Nanobody variants against a bacterial toxin-antitoxin translational repressor

The starting design was a 119-residue nanobody (VHH), modelled with its CDR2 against a helical face of the target and its CDR3 along the target's N-terminal strand. The target was the cytotoxic translational repressor of a bacterial toxin-antitoxin stability system, or possibly one domain of it. All structures and binding outcomes here were computed, not measured.

Target sequence: MDVIWQPKAVKQLKKIGDRSIQQRLLGASHGLAEFDSCSNIKPMVGHKYTHRFRVGDWRLLLNVFEEISIVSIEEVKKRDEHTY

Starting design: EVQLVESGGGLVQAGGSLRLSCAASGFTFDIDLVGWYRQAPGKQRVVVASILVDNLTYYPDSVKGRFTISRDNAKNTVYLQMNSLKPEDTAVYYCAKYEYVGNIVLAHWGQGTQVTVSS

Co-folded model of the target and the binder:
């Protein structure tokens, strides 16, 4: 599948400000090309996005378009920083 | 009107070096993800390097330390420096970039350039 970063998600990635986290998220995103083999993906029921992809304390919010073989990374979010 | 043109491929002996170039035209966005991919005969196309804004880079373990991606925004060109080449690196190499048209993302691929590494 083709993995695509939406401009909003790129801006959110840039705002993280930690190069090692940015690099981990970028590297992990290439694994979404093998969507059917990814274990950290869950569907989102009743949400505007179709799936979420967990990478450590971070989530990539996705729209997965299987018909055209595209995984679109829509947003980059962190859990509450005070939650463990 | 987005075009990507790869160059710099060829035949090289094992242990040698090549520098691939990917010249882009028809866009000026600085938030794009650009990647180098390769496809060996009978195999899937796989990423070998990618670069995002602020020169954030990624390399799979098979090429880490040997391949370096770089970007020259003034020339609208992306490079792949390949050192310590091995016969396993033999493939057609592609650059790819995504263009945003409103809310739609279009993938752009070059024609590919053949890299052959002889033993």
């Amino acid at each position: 599948m083709d993995v695509i970063w939406q401009p909003k998600a790129v801006k959110q990635l840039k705002k993280i400000g930690d190069r090692s986290i940015q690099q981990r998220l970028l590297g992990a995103s290439h694994g979404l090309a093998e969507f059917d083999s990814c274990s950290n993906i869950k569907p989102m029921v009743g949400h505007k996005y179709t799936h979420r992809f967990r990478v450590g304390d971070w989530r990539l919010l996705l729209n997965v378009f299987e018909e055209i073989s595209i995984v679109s990374i829509e947003e980059v979010k962190k859990r509450d920083e005070h939650t463990y | 009107e987005v075009q990507l043109v790869e160059s710099g491929g060829g035949l090289v002996q094992a242990g040698g070096s090549l520098r691939l170039s990917c010249a882009a035209s028809g866009f000026t966005f600085d938030i794009d993800l650009v990647g180098w991919y390769r496809q060996a005969p009978g195999k899937q196309r796989v990423v070998v390097a990618s670069i995002l804004v602020d020169n954030l880079t990624y390399y799979p373990d098979s090429v880490k330390g040997r391949f370096t991606i770089s970007r020259d925004n003034a020339k609208n060109t992306v490079y792949l420096q390949m050192n310590s080449l091995k016969p396993e690196d033999t493939a057609v190499y592609y650059c790819a970039k995504y263009e945003y048209v409103g809310n739609i993302v279009l993938a752009h691929w070059g024609q590919g350039t053949q890299v052959t590494v002889s033993s």

Numbering runs sequentially along each chain, not by an antibody scheme. In CDR2, L52 lay against target L26, V53 against target V10, L56 against target R19, Q22, Q23 and L26, and Y58 across target L26, G27 and H30. Binder D54 made a backbone hydrogen bond to target R19, and binder S50 hydrogen-bonded to target H30, which framework V47 also touched. In CDR3, Y98 and V105 met target I4, while Y100 bonded to the backbone of target W5 and covered target Q6 and P7. CDR1 contributed I31, against target P7.

1. For this binder, S50R/Y58D was predicted to hinder binding. The serine and tyrosine had both engaged target H30, and with charged side chains in their place the mutant could not be docked reliably. The starting design was kept.

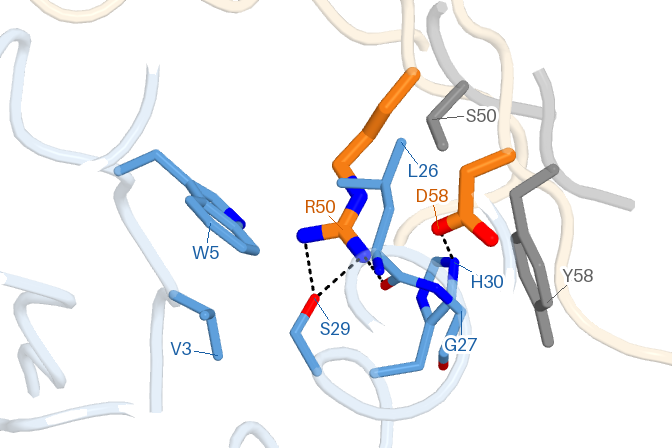
Y58D and S50R near target L26, G27 and H30, with old side chains gray, new ones orange and target residues blue. Dashes in these pictures mark polar contacts in a single prediction; some don't hold up in repeat predictions, and the text doesn't count them.

2. The binder with I31V/D54T was a weaker predicted hit than the starting design. The mutations shortened the side chain touching target P7 and removed a negative charge near target R19. No dependable pose emerged to show which mattered.

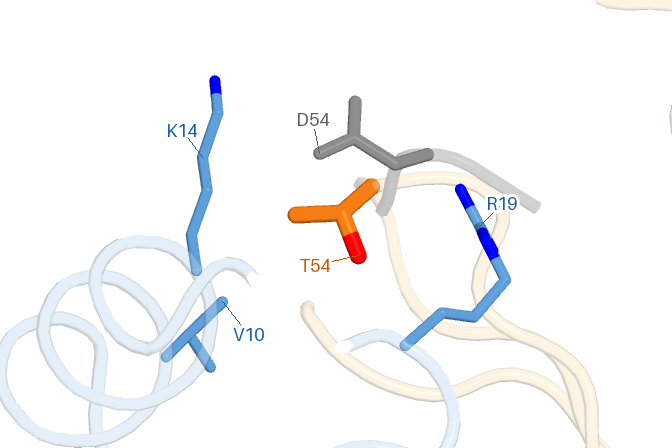
D54T with target V10, K14 and R19.

3. I31V/D54N was a predicted loss for binding, and the pose was again uncertain. Asparagine keeps roughly the shape of aspartate, so the missing charge may have mattered, but I31V, shared with the previous mutant, could equally explain both results.

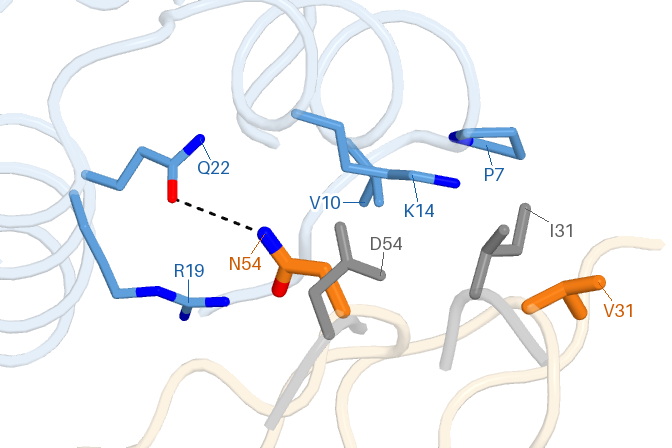
D54N and I31V with target P7, K14 and R19.

4. L56V/Y98Q was predicted to help binding greatly, and it became the best design so far. Valine gave up target R19 but stayed against target Q22, Q23 and L26, and neighbouring binder T57 gained a hydrogen bond to target Q23. Glutamine kept the tyrosine's contact with target I4 and added a hydrogen bond to the backbone of target W5. An amide suits an exposed strand edge, and the shorter valine may have let CDR2 settle closer, though neither mutation was tested alone.

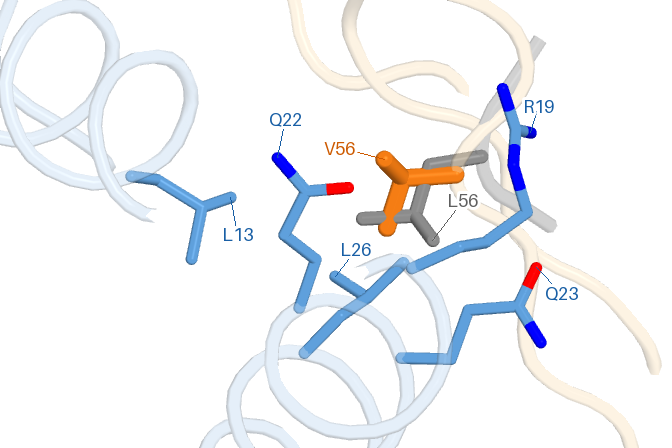
L56V among target R19, Q22, Q23 and L26.

5. The V53Y/Q98I mutant was a far weaker predicted hit than the best design so far. Tyrosine kept the valine's contacts with target V10 and K14, adding hydrogen bonds to target Q22 and the backbone of target L13 and K14. Isoleucine still touched target I4, but its side chain could not bond to target W5, and binder D54 lost a salt bridge to target K14. These losses apparently outweighed the new bonds.

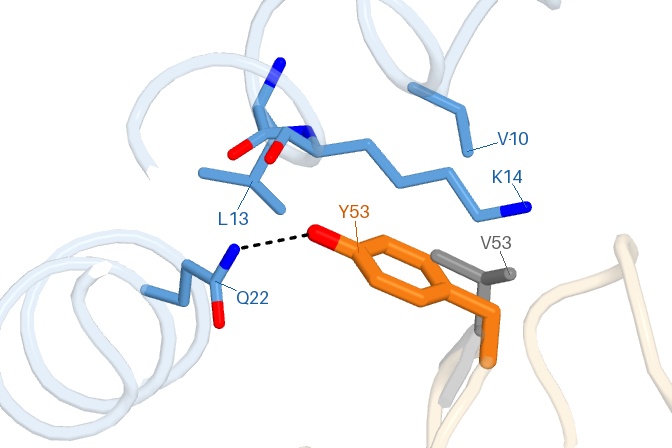
V53Y with target V10, L13, K14 and Q22.

6. S50F/Y100M was a large loss for predicted binding. It removed the hydroxyls from residues that had bonded to target H30 and the backbone of target W5, along with the ring lying over target Q6 and P7. That may be why the model could not place the mutant with confidence.

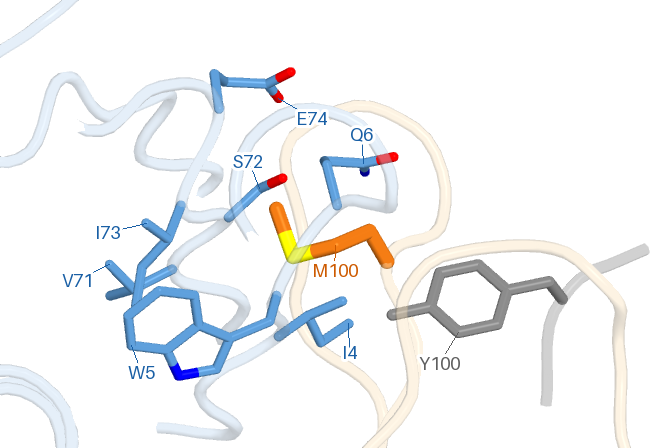
Y100M laid onto the earlier design's pose, near target I4, W5 and Q6.

7. L33D/T57I was predicted to hinder binding severely, and gave no trustworthy pose. The leucine had only grazed target V3, W5 and L26, but a charge would probably sit poorly among those hydrophobic residues. Isoleucine also lacks the hydroxyl that the threonine had offered target Q23.

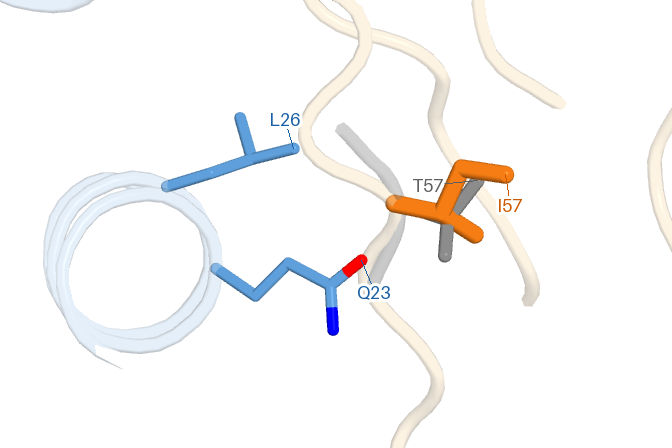
T57I laid onto the earlier design's pose, beside target Q23 and L26.

8. With V56T/Y58M, the binder was a much weaker computed hit than the best design so far. Threonine put a hydroxyl where valine had met target Q22, Q23 and L26, and flexible methionine replaced the ring spanning target L26, G27 and H30. A flat ring plausibly suits the space a glycine leaves on a helix, although the mutant's placement was too uncertain to confirm this.

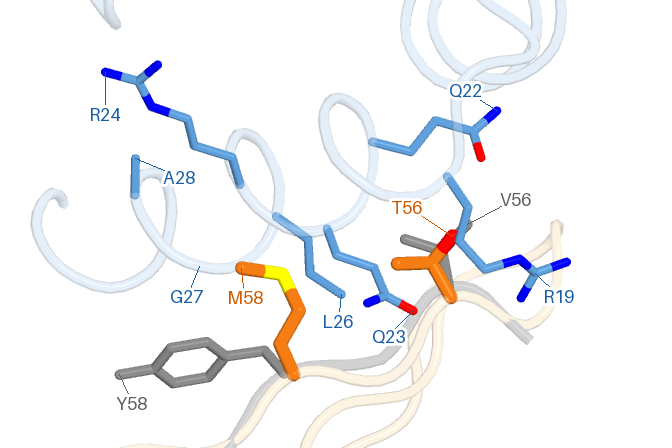
Y58M and V56T laid onto the earlier design's pose, with target Q22, Q23, L26 and G27.

9. N55D/Q98E was a large predicted loss for binding. Aspartate exchanged a backbone hydrogen bond to target R19 for a salt bridge, and glutamate retained the contacts with target I4 and W5. However, the binder shifted and its D54 lost the salt bridge to target K14. The added charges may have disturbed the overall fit, since their own contacts did not explain the drop.

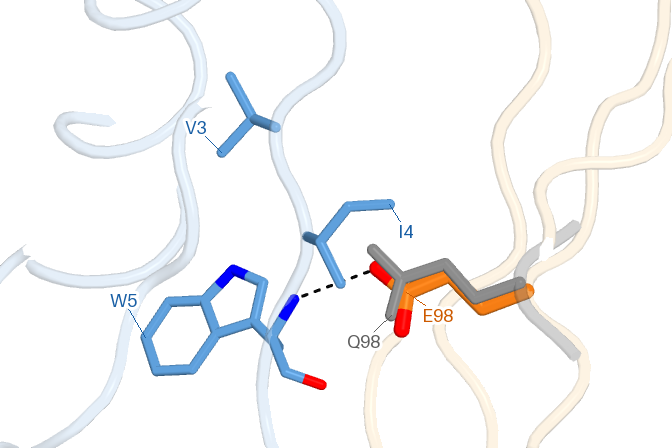
Q98E beside target V3, I4 and W5.

10. V56T/V105S was predicted to hinder binding greatly, leaving the pose unresolved. Both mutations made a hydrophobic contact more polar, one at target L26 and the other at target I4. Burying hydroxyls without partners is a likely cost.

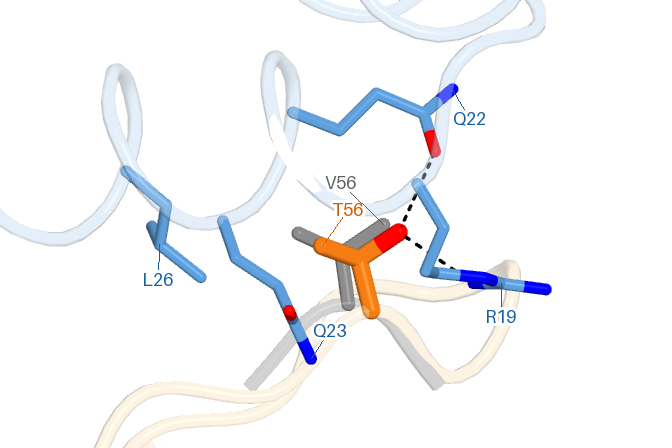
V56T with target R19, Q22, Q23 and L26.

11. The binder with V56Y/Y100F was a far weaker predicted hit than the best design so far, and could not be positioned reliably. Tyrosine may have been too large for the valine's site by target Q22, Q23 and L26. Phenylalanine kept the ring at binder position 100 but had no hydroxyl for the backbone of target W5.

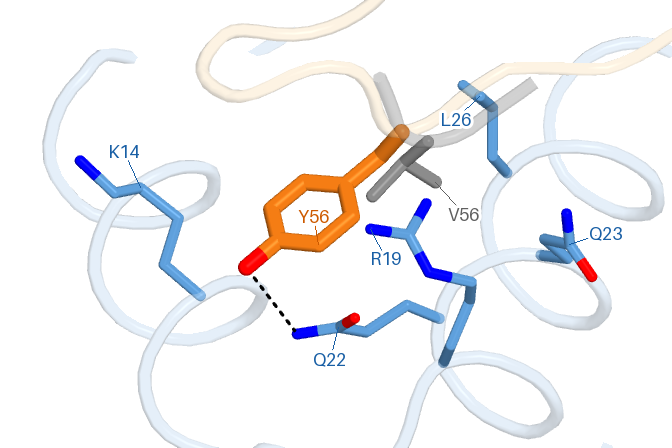
V56Y with target K14, R19, Q22, Q23 and L26.

12. V56Q/V105Q was a heavy loss for modelled binding, with no credible pose. Longer polar side chains replaced the compact valines against target L26 and I4. Together with mutant 10, this suggested that at least one of these sites needed a nonpolar residue.

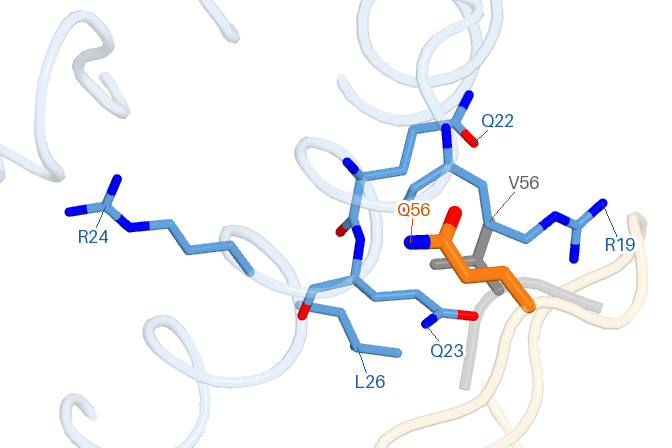
V56Q laid onto the earlier design's pose, near target Q22, Q23 and L26.

13. L52P/Y100R was expected to hinder binding badly, and its docking was uncertain. The leucine had rested on target W5 and L26, and proline may have both reduced that contact and distorted CDR2. Arginine put a flexible, charged chain where the tyrosine had fitted along target W5, Q6 and P7.

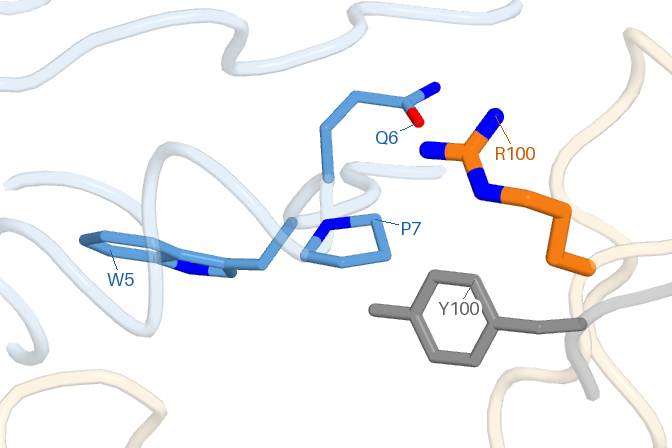
Y100R laid onto the earlier design's pose, by target W5, Q6 and P7.

14. The F29D/A107V mutant was a stronger predicted hit than the best design so far, and replaced it. The alanine had scarcely reached target D2, whereas valine sat against it, although binder I31 lost its contact with target P7. Binder position 29 had no consistent target contact before or after. Better coverage of the strand was the visible explanation, but an indirect effect of F29D remained possible.

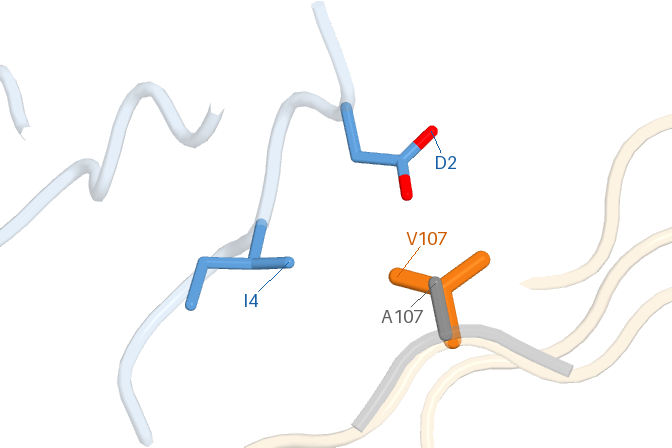
A107V with target D2 and I4.

15. V56S/V107Y was a large computed loss for binding. Serine offered less nonpolar surface toward target L26, and tyrosine may have crowded the site at target D2. With the pose in doubt, neither explanation could be checked.

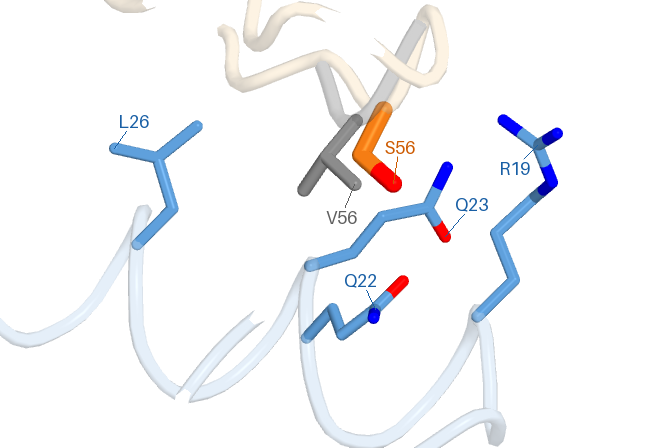
V56S with target R19, Q22, Q23 and L26.

16. T57N/V107L was predicted to help binding, and both mutations were carried forward. Asparagine kept the backbone hydrogen bond to target Q23 but not the threonine's side-chain bond, which thus appeared dispensable. Leucine stayed on target D2 and also reached target I4, plausibly enlarging the hydrophobic contact along the strand.

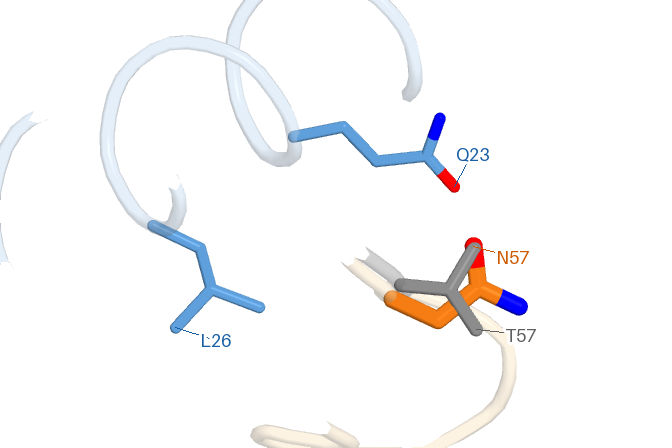
T57N beside target Q23 and L26.

17. With L33Y/D54L, the binder was a predicted hit comparable to the best design so far, which was retained. Tyrosine traded glancing contacts with target W5 and V10 for a firmer one with target H30, while leucine lost the aspartate's by then marginal contact with target K14. Binder N55 gained a backbone hydrogen bond to target R19 and binder V105 met target Q6, without net benefit.

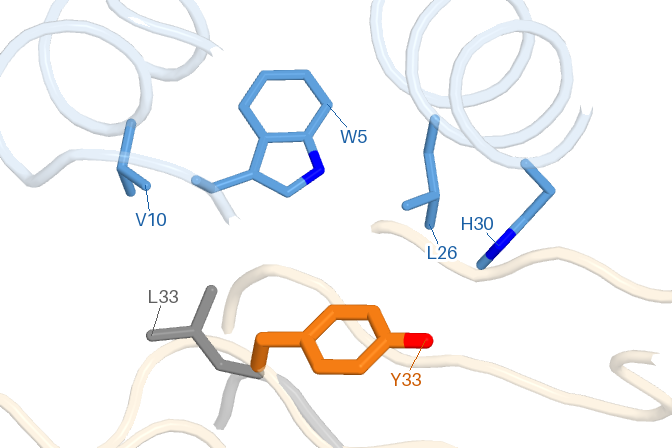
L33Y among target W5, V10, L26 and H30.

18. V53E/N57T was about binding-neutral in the predictions and was not adopted. Glutamate only brushed target K14 and Q22, where valine had lain against target V10 and K14, and threonine preserved the backbone bond to target Q23. Binder L52 came away from target W5 and L26, and binder V56 from target L26, while binder L33 gained target W5. The contacts did not explain why this cost so little.

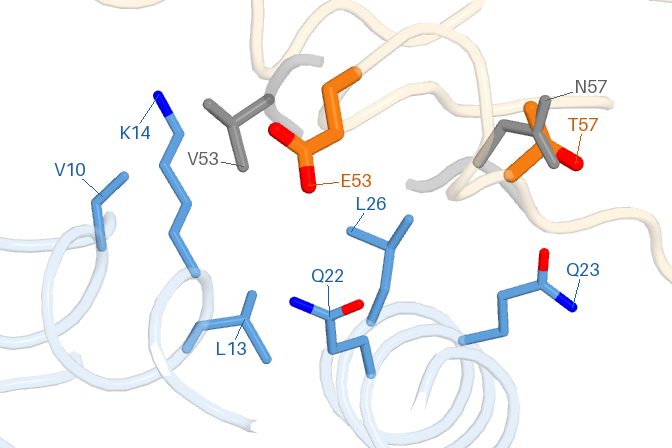
V53E and N57T with target V10, K14, Q22 and Q23.

19. S50I/V53F was predicted to hinder binding sharply. Isoleucine touched target L26 but gave up the serine's hydrogen bond to target H30, and phenylalanine met target V10 and K14 as valine had. Binder I31, L33 and N55 gained contacts with target V10, W5 and R19 respectively, while binder L52 left target W5 and binder N57 lost its bond to target Q23. The extra bulk may have cost more in hydrogen bonding than it returned in packing.

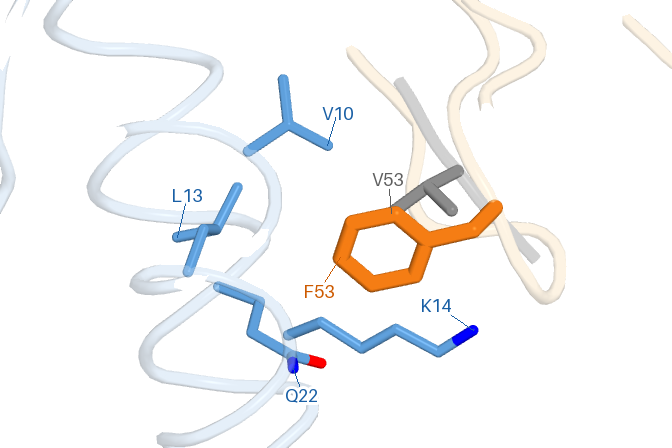
V53F with target V10, L13, K14 and Q22.

The best design overall was mutant 16, which carried F29D/L56V/T57N/Y98Q/A107L relative to the start. It ranked far above the start in predicted binding and had a confidently modelled interface.

Final design: EVQLVESGGGLVQAGGSLRLSCAASGFTDDIDLVGWYRQAPGKQRVVVASILVDNVNYYPDSVKGRFTISRDNAKNTVYLQMNSLKPEDTAVYYCAKQEYVGNIVLLHWGQGTQVTVSS

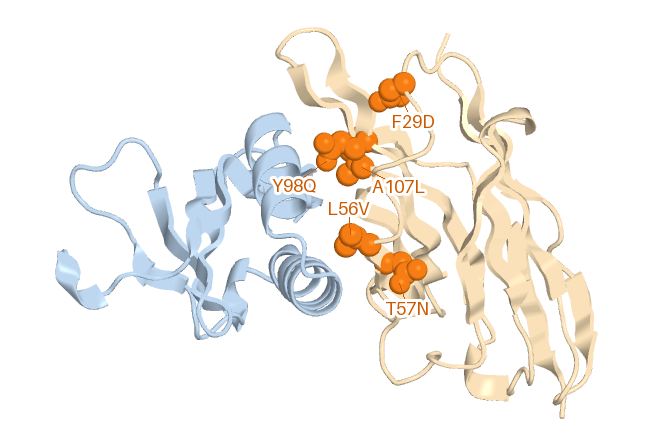
The final complex, with the target pale blue, the binder pale orange and the side chains that differ from the start as orange spheres.

The predictions favored a binder that held both the target's N-terminal strand and its helical face. Along the strand, they favored binder Q98 and Y100 for hydrogen bonding to the backbone of target W5, with aliphatic binder V105 and L107 over target I4. On the helical face, they favored binder L52 and a compact, nonpolar V56 around target L13 and L26, the ring of binder Y58 over target G27, a small hydrogen-bonding S50 on the binder facing target H30, and a backbone bond from binder position 57 to target Q23.

Changes to avoid were polar or aromatic residues at binder position 56, polar ones at 105, bulk at 50, aromatics at 53 or 107, acids at 55 and 98 together, and replacement of Y58 or Y100. Binder positions 33, 53, 54 and 57 tolerated some substitutions. Because every mutant carried a pair of mutations, these single-position preferences remain inferences.